# Reading a nanobody interface on a receiver domain

The target is a response regulator receiver domain-containing protein from Bradyrhizobium, possibly just one domain of it. The site combines helices and loops, with nonpolar side chains, charged groups and exposed backbone.

Target sequence: MAIDRAPKFIGRPAFSPLRFGDLRTSQGLSPVTIPFIAVVDDDEALCSSLVDLMRSIGYRAEPFASAEAFLVSPNRFGLHCIIADIHMPGMGGLNLLRALHEQGIVTPVVLITALTDKHLDEEAASRGALCLLRKPFEISSLLDHIDRSLRQ

Starting nanobody (VHH), 124 residues: QVQLVESGGGLVQAGGSLRLSCAASRYTFGNRIMAWFRRAPGKEREFVAAIPGFNGRTYYADSVKGRFTISRDHAKNTVSLQMNSLRPEDTAVYYCAISDLKYVSTDAEDYKYWGQGTRVTVSA

Here is the predicted structure of the unmutated complex.
Amino acid sequence: MAIDRAPKFIGRPAFSPLRFGDLRTSQGLSPVTIPFIAVVDDDEALCSSLVDLMRSIGYRAEPFASAEAFLVSPNRFGLHCIIADIHMPGMGGLNLLRALHEQGIVTPVVLITALTDKHLDEEAASRGALCLLRKPFEISSLLDHIDRSLRQ
Amino acid sequence: QVQLVESGGGLVQAGGSLRLSCAASRYTFGNRIMAWFRRAPGKEREFVAAIPGFNGRTYYADSVKGRFTISRDHAKNTVSLQMNSLRPEDTAVYYCAISDLKYVSTDAEDYKYWGQGTRVTVSA
């Protein structure tokens, strides 16, 4: 039986209430850990395709249509890798990286983008992204980065 | 068996500096979160600083920001805490700890391995 508790993390607001029944944590008492991947992309078709891909190879995966929706999810604390688009309405992937750091979340982030600006590689690296993949990207390349991020 | 050994504690006057070090035997820190906690007399352990192995970002309790610096040396498999501008309220036993979580927790119960601690005394 898993014990539910609210995560205590850096940057937690002092008066944030605990959410009863909404807490989910992959670091519970489970003896087997299946990798849990988040896909954050406002492109619903691509997001769905990537989630289906992760599930087809045996991972858990959850889609998020925005960075804002992701940043309030209780599941954000238990993820093994995050795939995020740089270009999204509202908060983009680079600003999502900053928000994750402010919350103390150290899960590896793979950024994806349709943009060709070469300075994005340096900016993504400087903000701590695991890598930046340009669309269209080879699925094998994505999977290789995820596999490396899961080896700790 | 994993052993974490802290060193560098001692007696120092207020305003002074100390550098603590933590080394592991038979264990590589890897991408795990390394943290320092401290326990003042009569108090519970409190979070001081953390450094994850993945991206090098550092995290600090508000009470030590700007005065303490956490760092790690991958080649020596050590983590260090440089403590400057020390105050009497920094007096505590300082502990090195390791977490497998994917976020920097301030809850000591979320840390898997612990050292035995090194005492820091800051006199007025």

All structures and outcomes here are computed rather than measured, and real binding may differ. Numbering is sequential along each chain, not by an antibody scheme. Each round makes one or two swaps in the template, meaning the best binder so far, which is replaced only when a variant improves on it.

## CDR3 and the target's loops

How does p.Val104Gln affect recognition of the target? Predicted recognition suffers badly. In the binder's CDR3 loop, Val104 rests against target Ile10 and Gly104 and forms backbone hydrogen bonds with both. Glutamine leaves no reliable binding arrangement, perhaps because its longer, polar side chain fits poorly where the backbones meet.

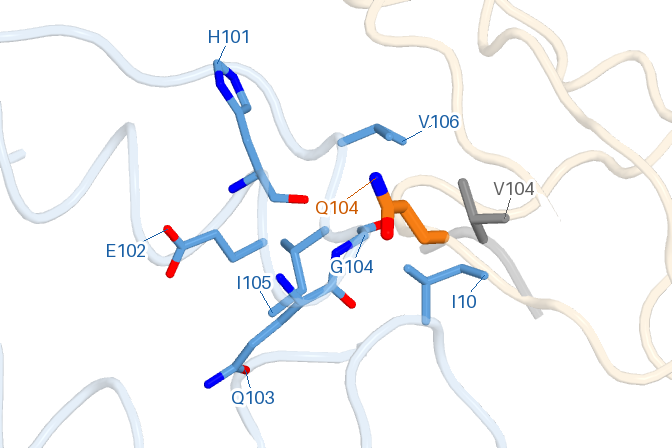
p.Val104Gln overlaid on the template's pose, with the old side chain gray, the new one orange and target residues, including Ile10 and Gly104, blue. These views use one predicted model apiece and draw its polar contacts as dashes; the text goes by what most predictions agree on, which may be fewer bonds.

Suppose p.Val104Phe is introduced: is binding predicted to drop? Yes, steeply. Phenylalanine is nonpolar like valine, yet the binder again cannot be placed with confidence. Size or shape probably matters beside target Ile10 and Gly104.

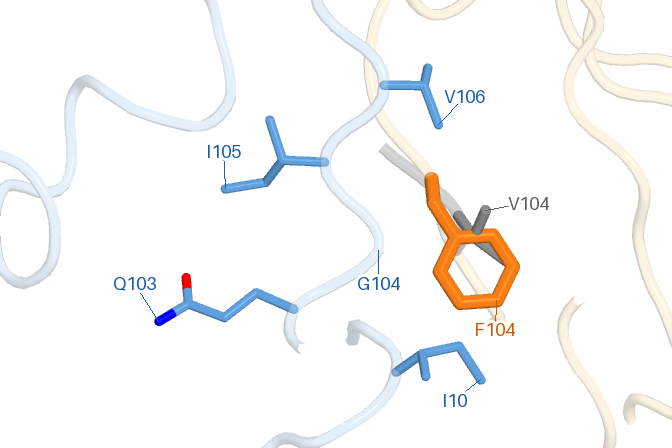
p.Val104Phe overlaid on the template's pose near target Ile10 and Gly104.

What is the call on p.Thr106Trp with p.Asp110Trp: keep, cut or indifferent? Cut; modelled binding is far worse. Binder Thr106 pairs backbones with target Lys8 and touches target Ile10, while binder Asp110 forms a salt bridge with target Arg5. The variant has no dependable pose. Added bulk or lost charge could be responsible, and the two swaps cannot be separated.

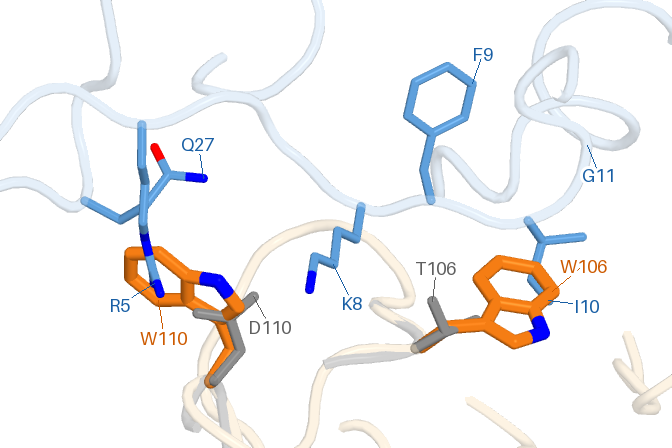
p.Thr106Trp and p.Asp110Trp overlaid on the template's pose near target Arg5, Lys8 and Ile10.

## CDR2 and the surface around target Val106

Is p.Phe54Gln enhancing, neutral or detrimental for predicted affinity? Strongly detrimental. The ring of binder Phe54 lies against target Pro108 and Leu130, and no convincing complex emerges without it. A polar amide is probably a poor cover for these nonpolar side chains.

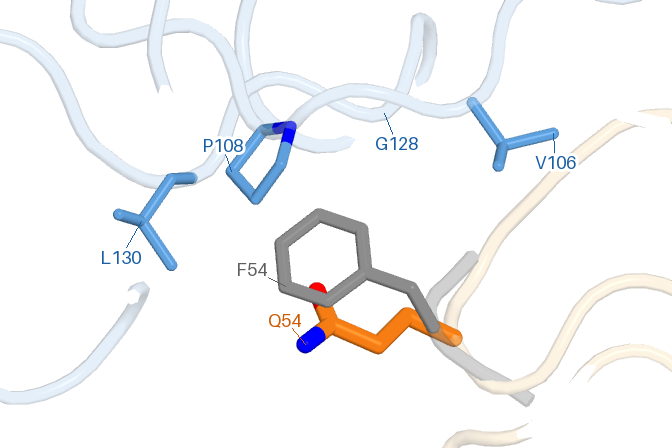
p.Phe54Gln overlaid on the template's pose near target Pro108 and Leu130.

Would you keep p.Arg57Trp or drop it? Keep it; predicted binding improves greatly, and this becomes the template. Arginine leans only on target His101, whereas tryptophan also reaches target Leu97, Leu100 and Val106. The binder shifts and gives up some CDR3 contacts with target Pro7, Lys8 and Ile10. Burying a hydrophobic patch under the broad indole ring apparently outweighs that loss.

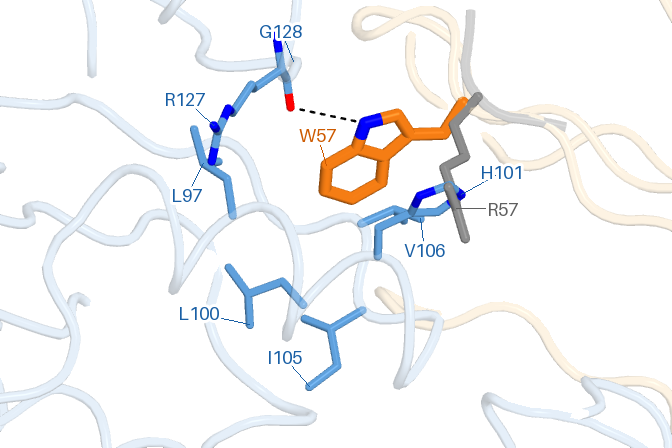
p.Arg57Trp with target Leu97, Leu100, His101 and Val106.

## Across CDR2 and CDR3

Would p.Asp100Arg with p.Lys102Arg give you a better binder? No, it is predicted to be worse. Binder position 100 has no stable target partner before or after. At binder position 102, arginine keeps the backbone pairing with target Val106 and trades target His80 for Thr107, Pro108 and Ser149. The pose moves, and binder Trp57 loses target Leu100. This round alone cannot assign blame.

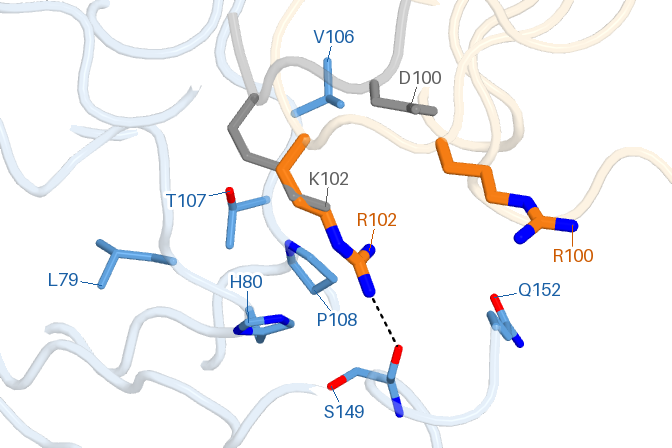
p.Asp100Arg and p.Lys102Arg with target His80, Thr107, Pro108 and Ser149.

What does p.Asp100Arg alone do to recognition? Computed recognition suffers. Neither side chain holds a lasting target contact, and CDR3 even regains contacts with target Pro7, Lys8 and Ile10. The contacts do not explain why this charge reversal hurts.

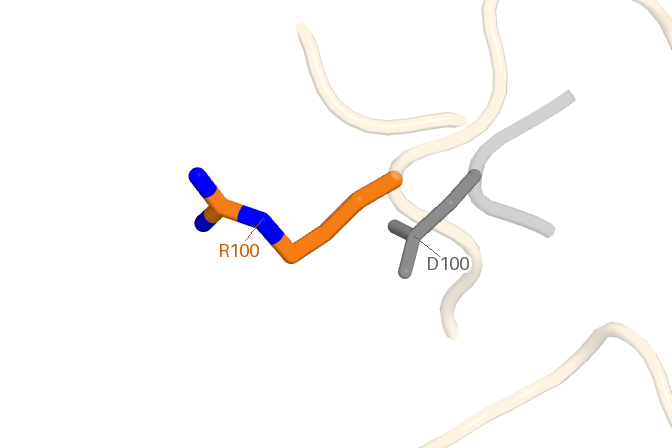
p.Asp100Arg, with no target residue near enough to draw.

With p.Tyr59Gln in place, is binding expected to fall? Yes, it is. Tyr59 in the binder's CDR2 covers target His101, Gly104 and Val106. Glutamine keeps the glycine contact and hydrogen-bonds to the histidine's backbone, but loses the valine. Although neighbouring binder residues gain contacts, the ring's broad surface seems to be worth more.

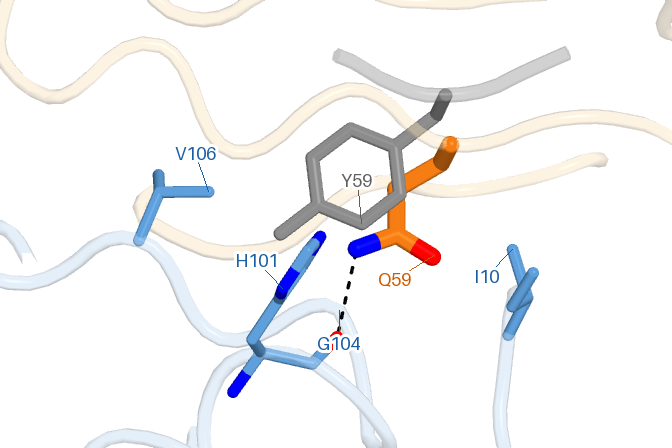
p.Tyr59Gln with target His101, Gly104 and Val106.

Keep, cut or indifferent on p.Tyr103Asp? Cut; predicted binding worsens sharply. Tyr103 in the binder's CDR3 sits against target Gly11, Pro13, Phe77 and Ile105, while aspartate yields no trustworthy pose. A short, charged side chain likely suits these nonpolar surroundings poorly.

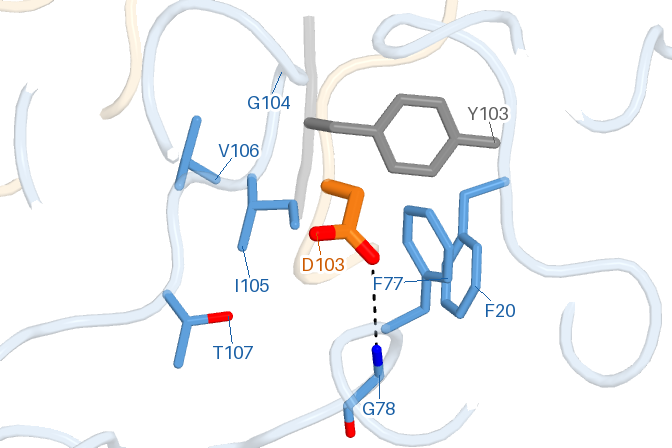
p.Tyr103Asp with target Phe20, Phe77 and Ile105.

How would you classify p.Thr106Ser? Neutral for computed affinity. Binder Thr106 now touches target Lys8 and Phe9, and serine, in a shifted pose, keeps only the latter. Threonine's extra methyl group appears to add little.

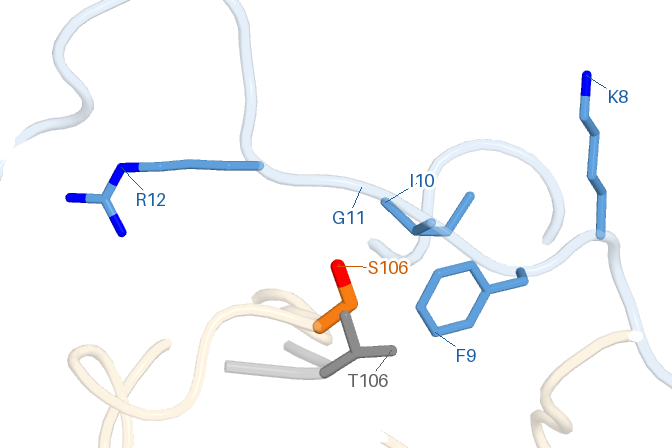
p.Thr106Ser with target Lys8 and Phe9.

Is p.Trp57Asp one to keep or to drop? Drop it; modelled binding suffers severely. The ring that covers target Leu97, Leu100, His101 and Val106 is gone, and the binder's placement becomes uncertain. With arginine and aspartate both far behind tryptophan, this patch seems to prefer a large hydrophobic surface to either charge.

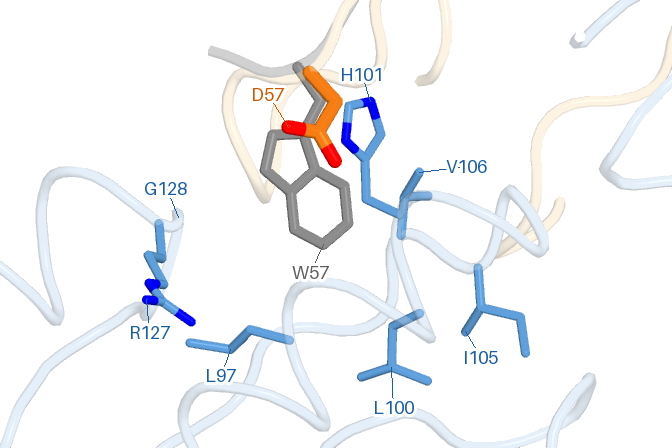
p.Trp57Asp overlaid on the template's pose near target Leu97, Leu100 and His101.

Would ordering p.Lys102Thr get you a better binder? No, the prediction is an equivalent one. Lysine touches target His80 and pairs backbones with target Val106. As the binder moves, threonine keeps that pairing, loses the histidine and hydrogen-bonds to the backbone of target Phe77, Leu79 and Thr107. New hydrogen bonds need not help, since they often replace bonds to water.

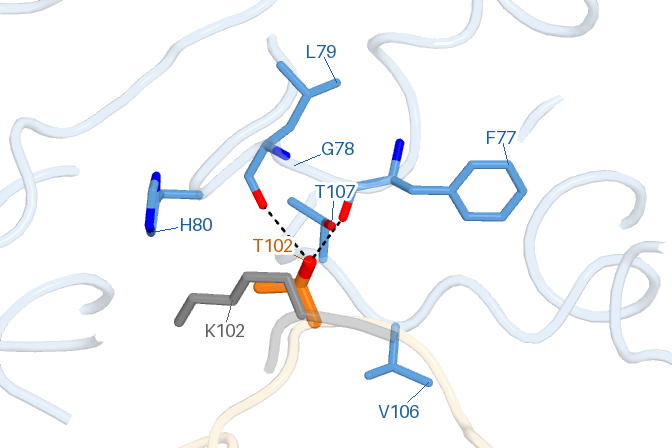
p.Lys102Thr with target Phe77, Leu79, His80 and Thr107.

How does recognition respond to p.Val104Leu? It is predicted to suffer greatly. In this template, binder Val104 pairs backbones with target Gly11 and Gly104. Leucine adds packing against target Phe9 and Gly104, but the pose changes and the bond to target Gly11 disappears. Like glutamine and phenylalanine, it lacks valine's compact, beta-branched shape, which may support the extended backbone needed for pairing.

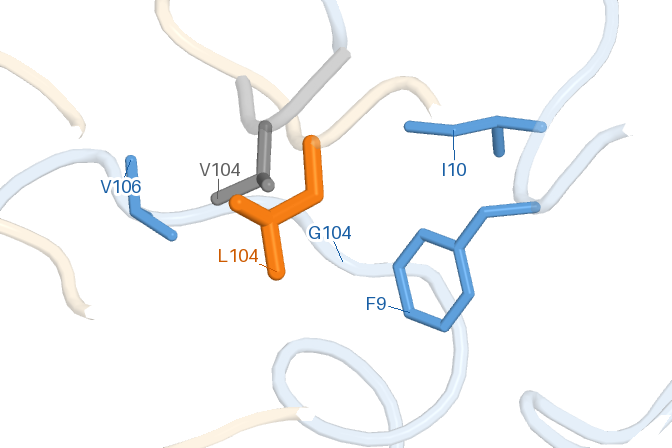
p.Val104Leu with target Phe9, Ile10 and Gly104.

Assume p.Lys102Arg is made on its own: is binding predicted to drop? No, it is predicted to rise, and the variant becomes the template. Arginine retains target His80 and Val106, adds packing and backbone pairing with target Thr107, and hydrogen-bonds to the backbone of target Ser149. The pose adjusts, letting binder Asn31 bond to the backbone of target Arg151. Arginine's reach may be what helps, and the earlier paired loss now points to p.Asp100Arg.

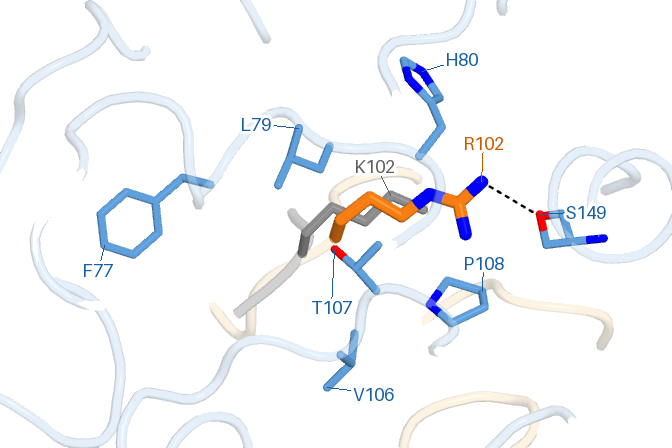
p.Lys102Arg with target His80, Val106, Thr107 and Ser149.

What is your call on p.Asp107Glu? Indifferent; modelled binding is flat. Binder Asp107 only grazes target Lys8, and glutamate finds no regular partner. Lengthening an acid at the fringe of the interface seems to change little.

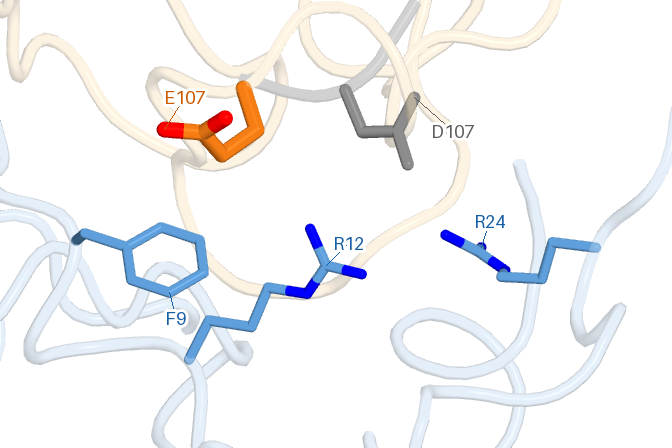
p.Asp107Glu with target Phe9, Arg12 and Arg24.

## Binder position 52 and the surrounding CDRs

Is p.Pro52Val with p.Arg102Thr enhancing, neutral or detrimental? Enhancing for predicted affinity, so both enter the template. Valine in CDR2 touches target Val106, as proline does. Threonine keeps the backbone pairing with that same residue but exchanges arginine's other partners for target Phe20 and the backbone of target Phe77. In the altered pose, binder Asn31, Asn55 and Trp57 gain target Phe20, Gly128 and Val106, respectively. The loops may seat better together, but neither swap is isolated on this template.

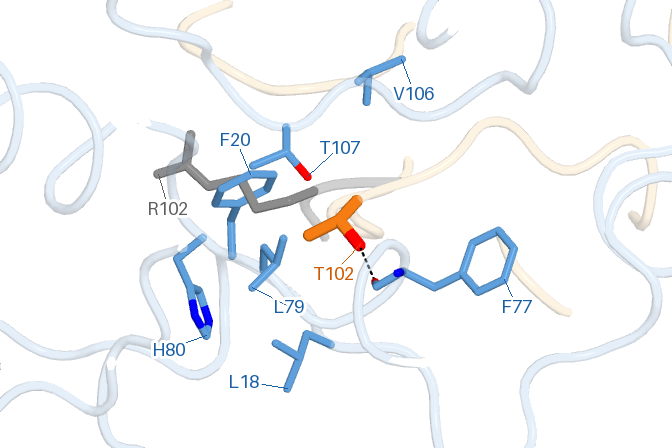
p.Arg102Thr with target Phe20, Phe77 and Val106.

Would you keep or drop p.Arg32Asn with p.Val52Pro? Drop it; computed binding is far weaker. Arg32 in the binder's CDR1 hydrogen-bonds to the backbone of target Gln152, whereas the shorter asparagine merely brushes target Phe20. Proline still meets target Val106, but as the pose shifts, binder Phe54 gains that contact and binder Trp57 loses it. Lost reach, a more constrained CDR2, or both could be the cause.

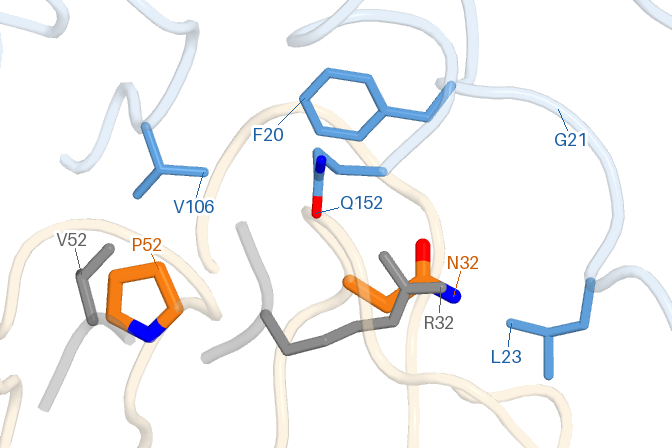
p.Arg32Asn and p.Val52Pro with target Phe20, Val106 and Gln152.

## The whole interface

The best design carries p.Pro52Val, p.Arg57Trp and p.Lys102Thr relative to the start. It is predicted to bind far better, with a confidently modelled interface.

Final sequence: QVQLVESGGGLVQAGGSLRLSCAASRYTFGNRIMAWFRRAPGKEREFVAAIVGFNGWTYYADSVKGRFTISRDHAKNTVSLQMNSLRPEDTAVYYCAISDLTYVSTDAEDYKYWGQGTRVTVSA

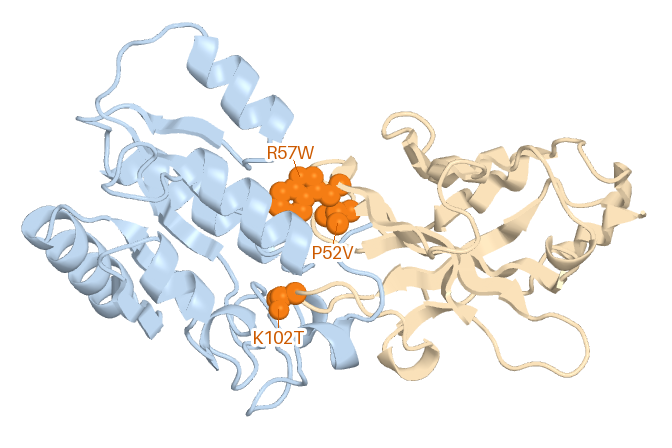
The final complex, with the target pale blue, the binder pale orange and side chains that differ from the start as orange spheres.

The predictions favor aromatic rings in the binder's CDR2: Trp57 over target Leu97, Leu100, His101 and Val106, Phe54 on target Pro108, and Tyr59 across target His101, Gly104 and Val106. In CDR3 they favor aromatic Tyr103 and compact Val104, with binder positions 102 and 104 pairing backbones with target Val106 and Gly104.

Binder position 102 accepts several polar side chains, and the best combination has threonine there with Val52 and Arg32. Binder Asp100 ends up in a salt bridge with target Arg19, a possible reason to keep it acidic. Conservative swaps at binder positions 106 and 107 appear harmless.

The predictions argue against replacing the binder's contacting rings with polar or charged groups, putting arginine at position 100, enlarging Val104, or placing tryptophans at both 106 and 110.